A histidine on a target loop lay between the antibody's heavy and light chains, with aromatic side chains from both against it. The target was the Arf-GAP domain of human Arf-GAP with coiled-coil, ANK repeat and PH domain-containing protein 2, and the binder was an Fv. All structures and binding effects here were computed, so they were plausible estimates rather than measurements.

Target sequence: ESALQRVQCIPGNASCCDCGLADPRWASINLGITLCIECSGIHRSLGVHFSKVRSLTLDTWEPELLKLMCELGNDVINRVYEANVEKMGIKKPQPGQRQEKEAYIRAKYVERKFVDKYSISL

Starting binder: VH: QVQLVQSGAEVKKPGASVKVSCKAFGYISLNYYMHWVRQAPGQGLEWVGWIFPIIGEANYAQKFQGRVTMTRDTSISTAYMELSRLRSDDTAVYYCARTLIFQLALDIWGQGTMVTVSS VL: DIQMTQSPSSVSASVGDRVTIACRASESVVNIFNWYQQRPGKAPQLLIYAASNLQSGVPSRFSGSGSGTDFTLTINSLQPEDFATYYCQQFVKLPLTFGGGTKLEIK

In silico complex, binder last:
């Protein structure tokens, strides 16, 4: 079974973590999330300590890395990184909104503006 | 919950190598980075480098490039730092410390391993 | 590399005092900035992460503030266990860098 099939079956992973585009074919292996190609490009610009991108279709996947993806996933990670998005009235960017996506992704992962202060201590 | 336990103190001669281990105990997720930070006697903290244990990729501070190797054995939850061509100014306590990805901080530290380099 | 400058390098204070320690980064670190406490003979311990968030178990008398390049650690009503060395640290860029430390001594 391919890495793509195994990773996409994890709850929340059938859509891009940041913009919701279906059938994401990229992942951030240190965050444990799936990403569409455009969001993956933005993640590459953040720095590897924030997000390390790998292709679900073109790269090899170590068994331990697949285990990590099973422990995390878009739903788990967004409970942390998007904890306050709805409360703050922030609108998630949609597929195709590149500038909005870039601003959102930097605010989400670099500035960590949407994290609940009490839950970040995890 | 999670605890990092390091190997014991080492005394080495200049030119030798030392390998320090750092074993993680408690509930272990693979979603962390392991760092190595050193502190010479009476001095501040100096980052040596880090490893992502899942894929074995390491990054080193430029000062140590070519002399340090960081490895791991995920089957025993242990990270290693090896420093070669030791000099007297490598005398320091060497700490392992972990980072949870979302926190971007060194939240759990090992007890430290004193490495003494003397002729 | 991002240079982290702490001041003062040492401070003498009494139990009950309020102490403020400053740290300046050579370029913006946003809020990806941490404080550590190191008691004599012990490993450092995380005190504050993301500039202002107290790590679990840290007493409320500790607080952190700042963003960008200028950060402060404040200890209200010093206790005997607070006499230690404090380090700031940025995590926005590799290599990770620490301030030179501030030694807090009993007066």
């Amino acid at each position: 079974e391919s890495a793509l099939q195994r990773v996409q079956c994890i709850p929340g992973n059938a859509s891009c973590c940041d913009c919701g585009l279906a059938d994401p074919r990229w992942a951030s292996i240190n965050l444990g999330i799936t990403l569409c190609i455009e969001c993956s490009g933005i993640h590459r610009s953040l720095g590897v300590h924030f997000s390390k991108v790998r292709s679900l279709t073109l790269d090899t996947w170590e068994p331990e890395l697949l285990k990590l993806m099973c422990e995390l996933g878009n739903d788990v990670i967004n409970r942390v990184y998007e904890a306050n998005v709805e409360k703050m009235g922030i609108k998630k960017p949609q597929p195709g909104q590149r500038q909005e996506k870039e601003a959102y992704i930097r605010a989400k992962y670099v500035e960590r503006k949407f994290v609940d202060k009490y839950s970040i201590s995890l | 919950q999670v605890q990092l336990v390091q190997s014991g103190a080492e005394v080495k001669k200049p030119g030798a190598s030392v390998k320090v281990s750092c074993k993680a105990f408690g509930y272990i997720s693979l979603n962390y980075y392991m760092h190595w930070v050193r502190q010479a006697p009476g001095q501040g903290l100096e980052w040596v480098g880090w490893i992502f244990p899942i894929i074995g990729e390491a990054n080193y501070a430029q000062k140590f490039q070519g002399r340090v190797t960081m490895t791991r054995d995920t089957s025993i939850s242990t990270a290693y730092m090896e420093l070669s061509r030791l000099r007297s100014d490598d005398t320091a306590v060497y700490y392992c410390a972990r980072t949870l990805i979302f926190q971007l901080a060194l939240d759990i530290w090992g007890q430290g391993t004193m490495v003494t380099v003397s002729s | 590399d991002i240079q982290m400058t702490q001041s003062p390098s040492s401070v003498s204070a009494s139990v009950g005092d309020r102490v403020t320690i400053a740290c300046r980064a050579s370029e913006s670190v946003v809020n990806i900035f941490n404080w550590y406490q190191q008691r004599p003979g012990k490993a450092p311990q995380l005190l504050i992460y993301a500039a202002s968030n107290l790590q679990s178990g840290v007493p409320s008398r500790f607080s952190g503030s700042g963003s960008g390049t200028d950060f402060t650690l404040t200890i209200n009503s010093l206790q005997p266990e607070d006499f230690a060395t404090y380090y700031c640290q940025q995590f926005v860029k590799l290599p990770l860098t620490f301030g030179g430390g501030t030694k807090l001594e009993i007066k």

Numbering ran sequentially along each chain. H: and L: marked the binder's heavy and light chains, and target residues carried no prefix. Each trial was compared with the parent sequence, the best design so far.

Trial 1 made H:p.Glu57Phe in CDR-H2, where the glutamate formed a salt bridge with Lys52. As a result, predicted affinity fell sharply. The binder could no longer be placed reliably, perhaps because phenylalanine offered the lysine no opposite charge.

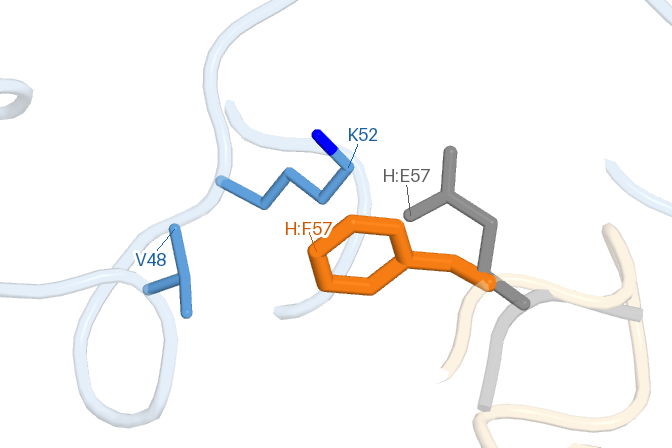
H:p.Glu57Phe beside Val48 and Lys52, with the old side chain gray, the new one orange and target residues blue. Each close-up shows one of several predicted models, with close polar atoms joined by dashes; a bond that most other predictions lack is treated as absent in the text.

Trial 2 combined H:p.Asn31Phe in CDR-H1 with H:p.Thr99Tyr in CDR-H3. The asparagine grazed Leu68 and Leu72, and the threonine had no stable contact. Predicted affinity for the target improved, and both edits were carried forward. H:Phe31 rested on helical Leu68, while H:Tyr99 hydrogen-bonded to the backbone of His49, the loop histidine. H:Tyr33 and L:Asn31 also gained hydrogen bonds to the backbones of Val48 and Glu111, respectively. The larger side chains probably bridged gaps, though neither edit was tested alone.

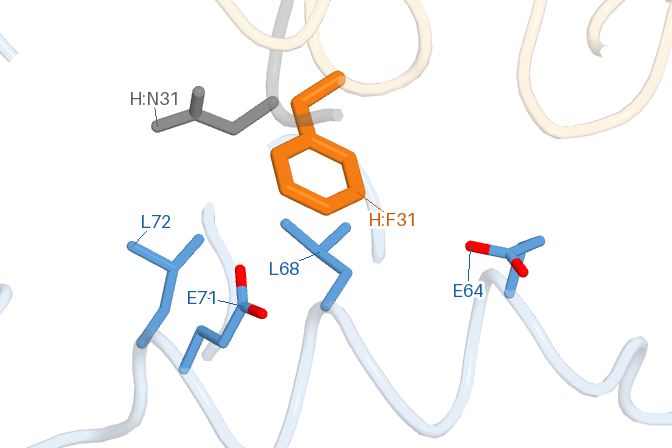
H:p.Asn31Phe with Glu64, Leu68, Glu71 and Leu72.

Trial 3 paired H:p.Leu30Tyr with H:p.Ile101Trp. The leucine lay against Glu64, and the isoleucine against Asn30 and Leu31. The computed verdict on binding was far worse. No dependable arrangement emerged, and one or both rings may have been too bulky.

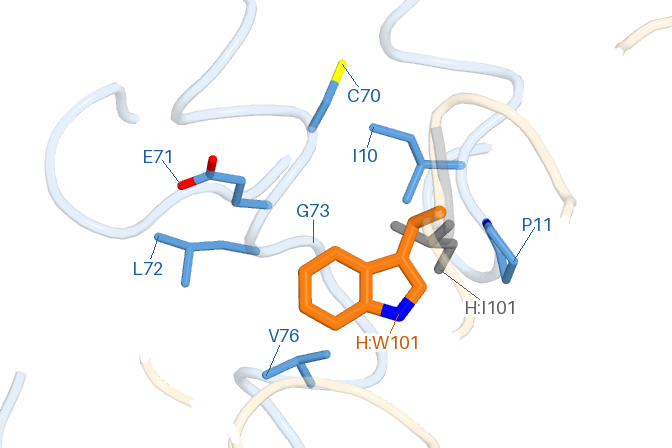
H:p.Ile101Trp, with the old binder laid onto the new pose, near Ile10, Pro11, Glu71 and Leu72.

Trial 4 made H:p.Leu104Gly and L:p.Phe33Leu. The CDR-H3 leucine pressed against Phe50 and Arg112, whereas the CDR-L1 phenylalanine had no lasting target contact. With these edits, modelled affinity decreased. H:Gly104 only brushed Arg112, L:Leu33 stayed uninvolved, and H:Tyr33 lost its hydrogen bonds, although H:Phe31 gained packing. Uncovering Phe50 was a likely cost, but the light-chain edit could have contributed.

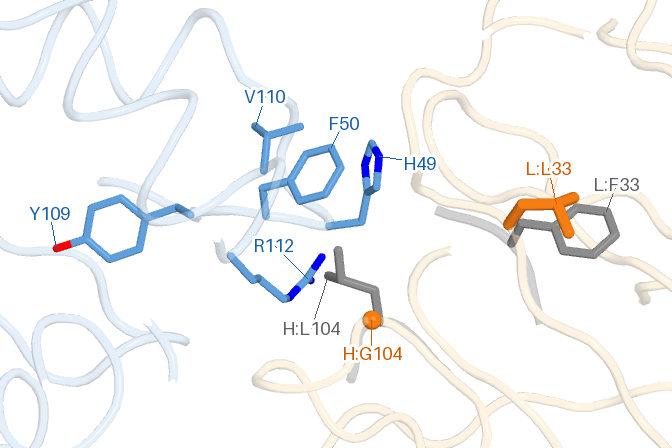
H:p.Leu104Gly and L:p.Phe33Leu with His49, Phe50 and Arg112.

Trial 5 introduced H:p.Tyr32Val in CDR-H1, where the tyrosine just reached Leu122. Expected affinity was roughly maintained, and the parent sequence stayed. Valine made no persistent contact, suggesting that the ring had added little.

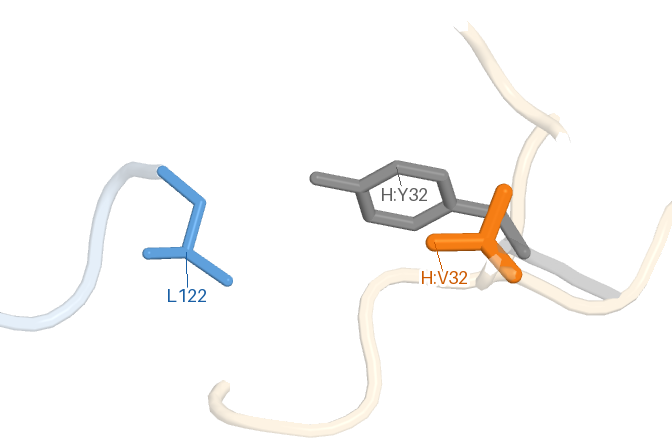
H:p.Tyr32Val near Leu122.

Trial 6 joined H:p.Ile101Ser and H:p.Phe102Tyr in CDR-H3. The isoleucine touched Asn30 and Leu31. The phenylalanine sat among Val80, Tyr81, Ile120 and Leu122, its backbone hydrogen-bonded to Arg112. The verdict was much weaker predicted binding. The placement was uncertain, but both edits put hydroxyls against largely nonpolar surfaces, where burial was probably costly.

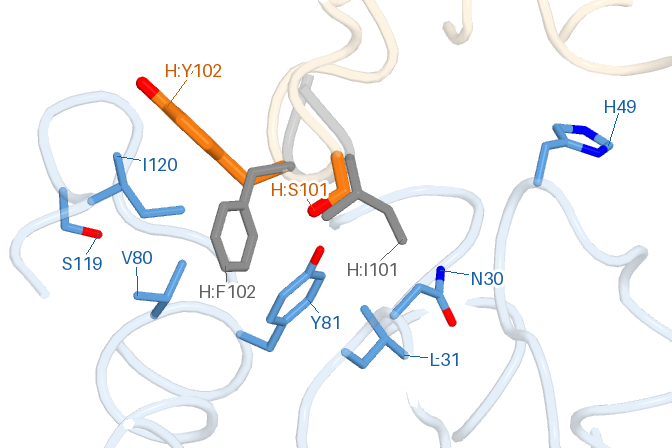
H:p.Ile101Ser and H:p.Phe102Tyr with Asn30, Leu31, Val80, Tyr81 and Ile120.

Trial 7 made L:p.Phe91Thr in CDR-L3, where the phenylalanine held His49 through packing and a backbone hydrogen bond. As a result, computed affinity dropped steeply. Threonine merely skimmed His49 and Phe50, and H:Trp50 also lost its packing with His49. L:Val92 regained a backbone bond to the histidine, but this apparently could not replace the aromatic enclosure.

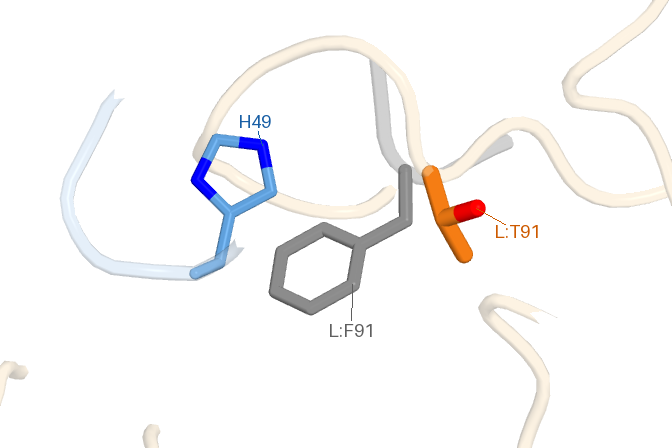
L:p.Phe91Thr beside His49.

Trial 8 combined H:p.Phe31Leu and H:p.Glu57Asp, at residues that contacted Leu68 and Lys52, respectively. Predicted affinity for the target worsened greatly. Yet leucine still met Leu68, and aspartate kept the salt bridge. H:Tyr33 lost its bond to Val48 and H:Ile54 its contact with Leu68, but the contacts did not readily explain so large a fall.

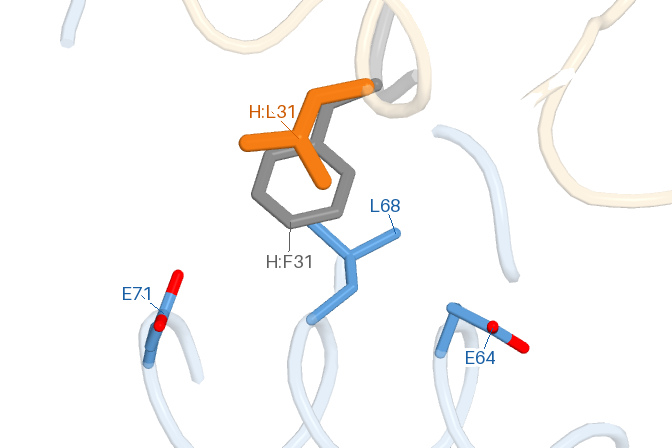
H:p.Phe31Leu with Glu64, Leu68 and Glu71.

Trial 9 paired H:p.Tyr99His with L:p.Ile32Tyr. The tyrosine bonded to the His49 backbone, and the CDR-L1 isoleucine nestled against Phe50 and Val110. Modelled binding came out far worse. Without a trustworthy pose, histidine's shorter reach and the new tyrosine's bulk both remained possible causes.

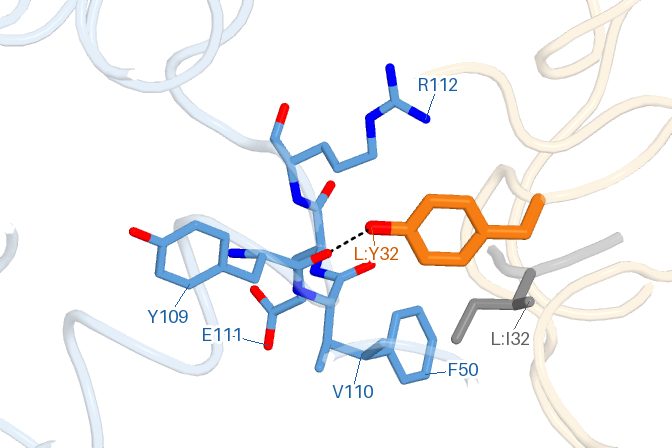
L:p.Ile32Tyr with Phe50, Val110 and Arg112.

Trial 10 made H:p.Tyr33Glu and L:p.Phe91Asp. The tyrosine hydrogen-bonded to Asn30 and the Val48 backbone, and the phenylalanine flanked His49. After these edits, predicted affinity decreased severely. H:Glu33 formed a salt bridge with Lys52, while H:Glu57 switched to Arg54. L:Asp91 kept the backbone bond to His49, but neither it nor H:Trp50 packed there. The new charge pairs seemed poor substitutes for the rings.

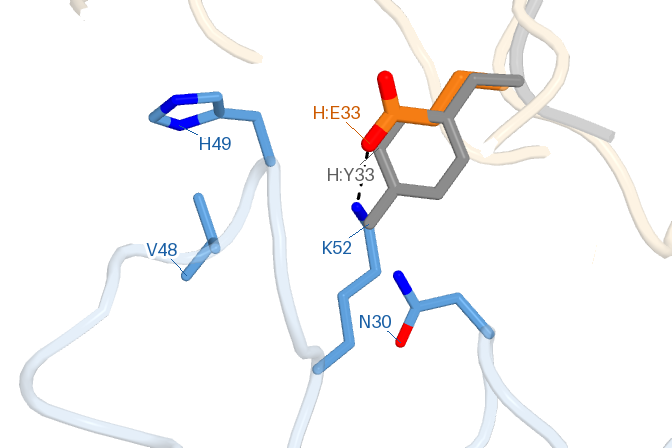
H:p.Tyr33Glu with Asn30, Val48, His49 and Lys52.

Trial 11 combined H:p.Ile55Val and H:p.Phe102Leu. The isoleucine leaned on Ile29, and the phenylalanine occupied the patch around Val80 and Tyr81. Expected affinity stayed about level, and the pair was not adopted. H:Val55 made only glancing contacts, while H:Leu102 met Val80, Tyr81, Ile120 and Ser121 and kept its backbone bond to Arg112. That patch apparently did not require a ring.

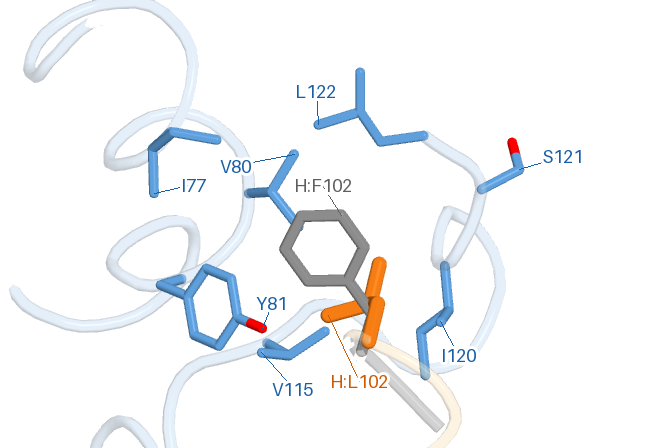
H:p.Phe102Leu with Val80, Tyr81, Ile120 and Ser121.

Trial 12 made H:p.Phe102Leu alone, again replacing the ring that touched Val80, Tyr81, Ile120 and Leu122. The computed binding verdict was slightly better, and the edit entered the parent sequence. Leucine exchanged Leu122 for Val115 and retained the other contacts, perhaps fitting the patch more comfortably. By inference, H:p.Ile55Val had offset this small gain in trial 11.

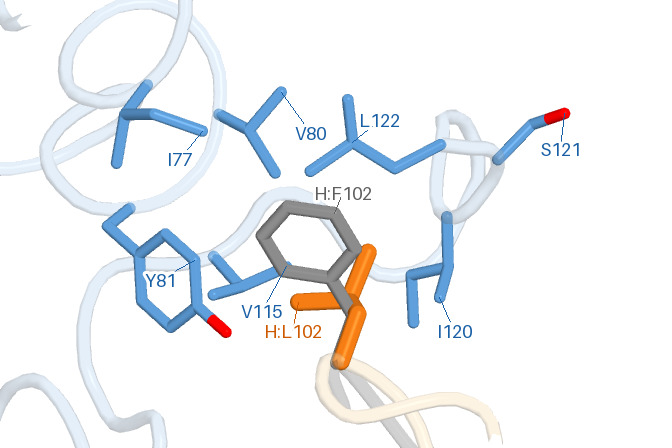
H:p.Phe102Leu with Val80, Tyr81, Val115 and Ile120.

Trial 13 joined H:p.Leu104Ala and L:p.Ile32Tyr. Both old residues touched Phe50, with the leucine also reaching Arg112 and the isoleucine Val110. As a result, modelled affinity fell heavily. No reliable complex was obtained. Disturbed packing around Phe50 was plausible, as in trials 4 and 9, but neither position was ever edited alone.

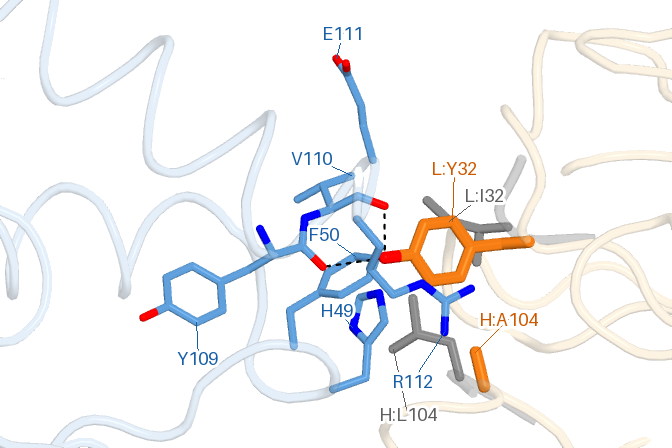
H:p.Leu104Ala and L:p.Ile32Tyr with Phe50, Val110 and Arg112.

Trial 14 introduced L:p.Asn53Val in CDR-L2, where the asparagine lightly touched Lys117. Predicted affinity was essentially unchanged, and the edit was left out. Valine grazed Ile120 instead, consistent with a peripheral position.

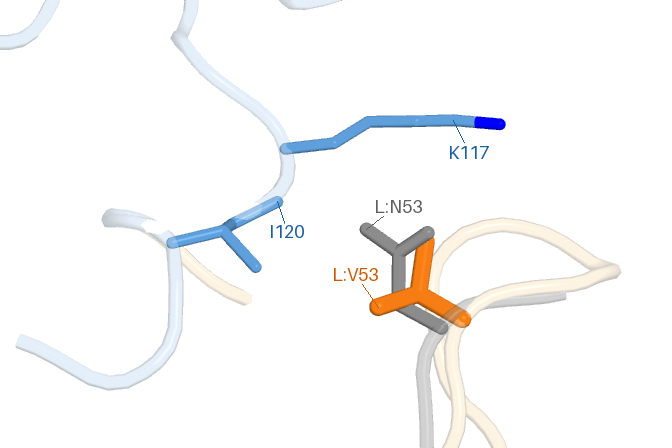
L:p.Asn53Val near Lys117 and Ile120.

Trial 15 made H:p.Ile54Val in CDR-H2, where the isoleucine rested on helical Glu64 and Leu65. The verdict was improved predicted binding, and the edit was kept. Valine touched the same residues, so the contacts did not explain the gain, though a smaller side chain may have sat more easily against the helix.

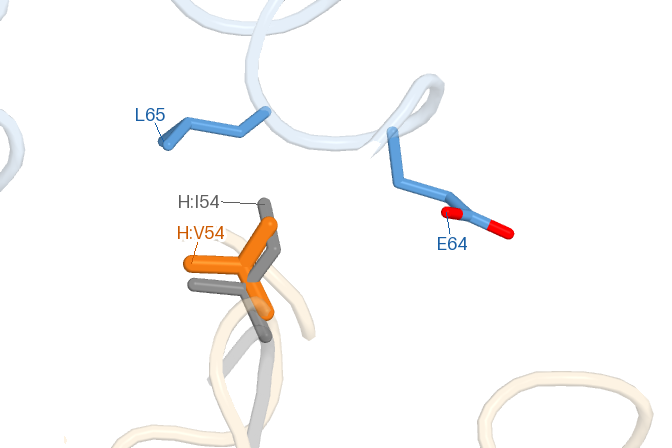
H:p.Ile54Val beside Glu64 and Leu65.

The best design overall carried H:p.Asn31Phe, H:p.Ile54Val, H:p.Thr99Tyr and H:p.Phe102Leu. It was predicted to bind far better than the starting binder, through a confidently modelled interface.

Final binder: VH: QVQLVQSGAEVKKPGASVKVSCKAFGYISLFYYMHWVRQAPGQGLEWVGWIFPVIGEANYAQKFQGRVTMTRDTSISTAYMELSRLRSDDTAVYYCARYLILQLALDIWGQGTMVTVSS VL: DIQMTQSPSSVSASVGDRVTIACRASESVVNIFNWYQQRPGKAPQLLIYAASNLQSGVPSRFSGSGSGTDFTLTINSLQPEDFATYYCQQFVKLPLTFGGGTKLEIK

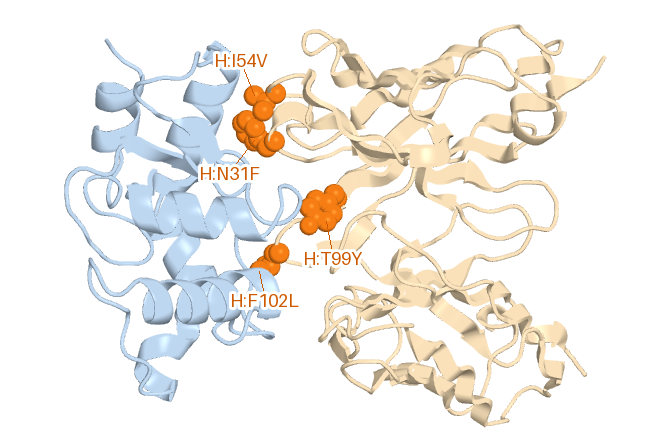
The final complex, with the target pale blue, the binder pale orange and side chains differing from the start as orange spheres.

Taken together, the predictions favored aromatic side chains around His49, supplied by H:Trp50, H:Tyr99 and L:Phe91. Nearby, they favored H:Tyr33 for hydrogen bonds to Asn30 and Val48, and H:Glu57 opposite Lys52. Medium aliphatic side chains suited the adjoining patches: H:Ile101 at Asn30 and Leu31, H:Leu102 at Val80 and Tyr81, and H:Leu104 and L:Ile32 at Phe50. Along the helix bearing Leu65 and Leu68, the preferred design used aromatic H:Phe31 and compact H:Val54. The edits at H:Tyr32 and L:Asn53 mattered little. The predictions disfavored replacing the ring of L:Phe91 or the charge of H:Glu57. On the less certain evidence of paired edits, they also disfavored bulkier or more polar residues in the aliphatic patches, shrinking H:Leu104, and trading interface rings for acids.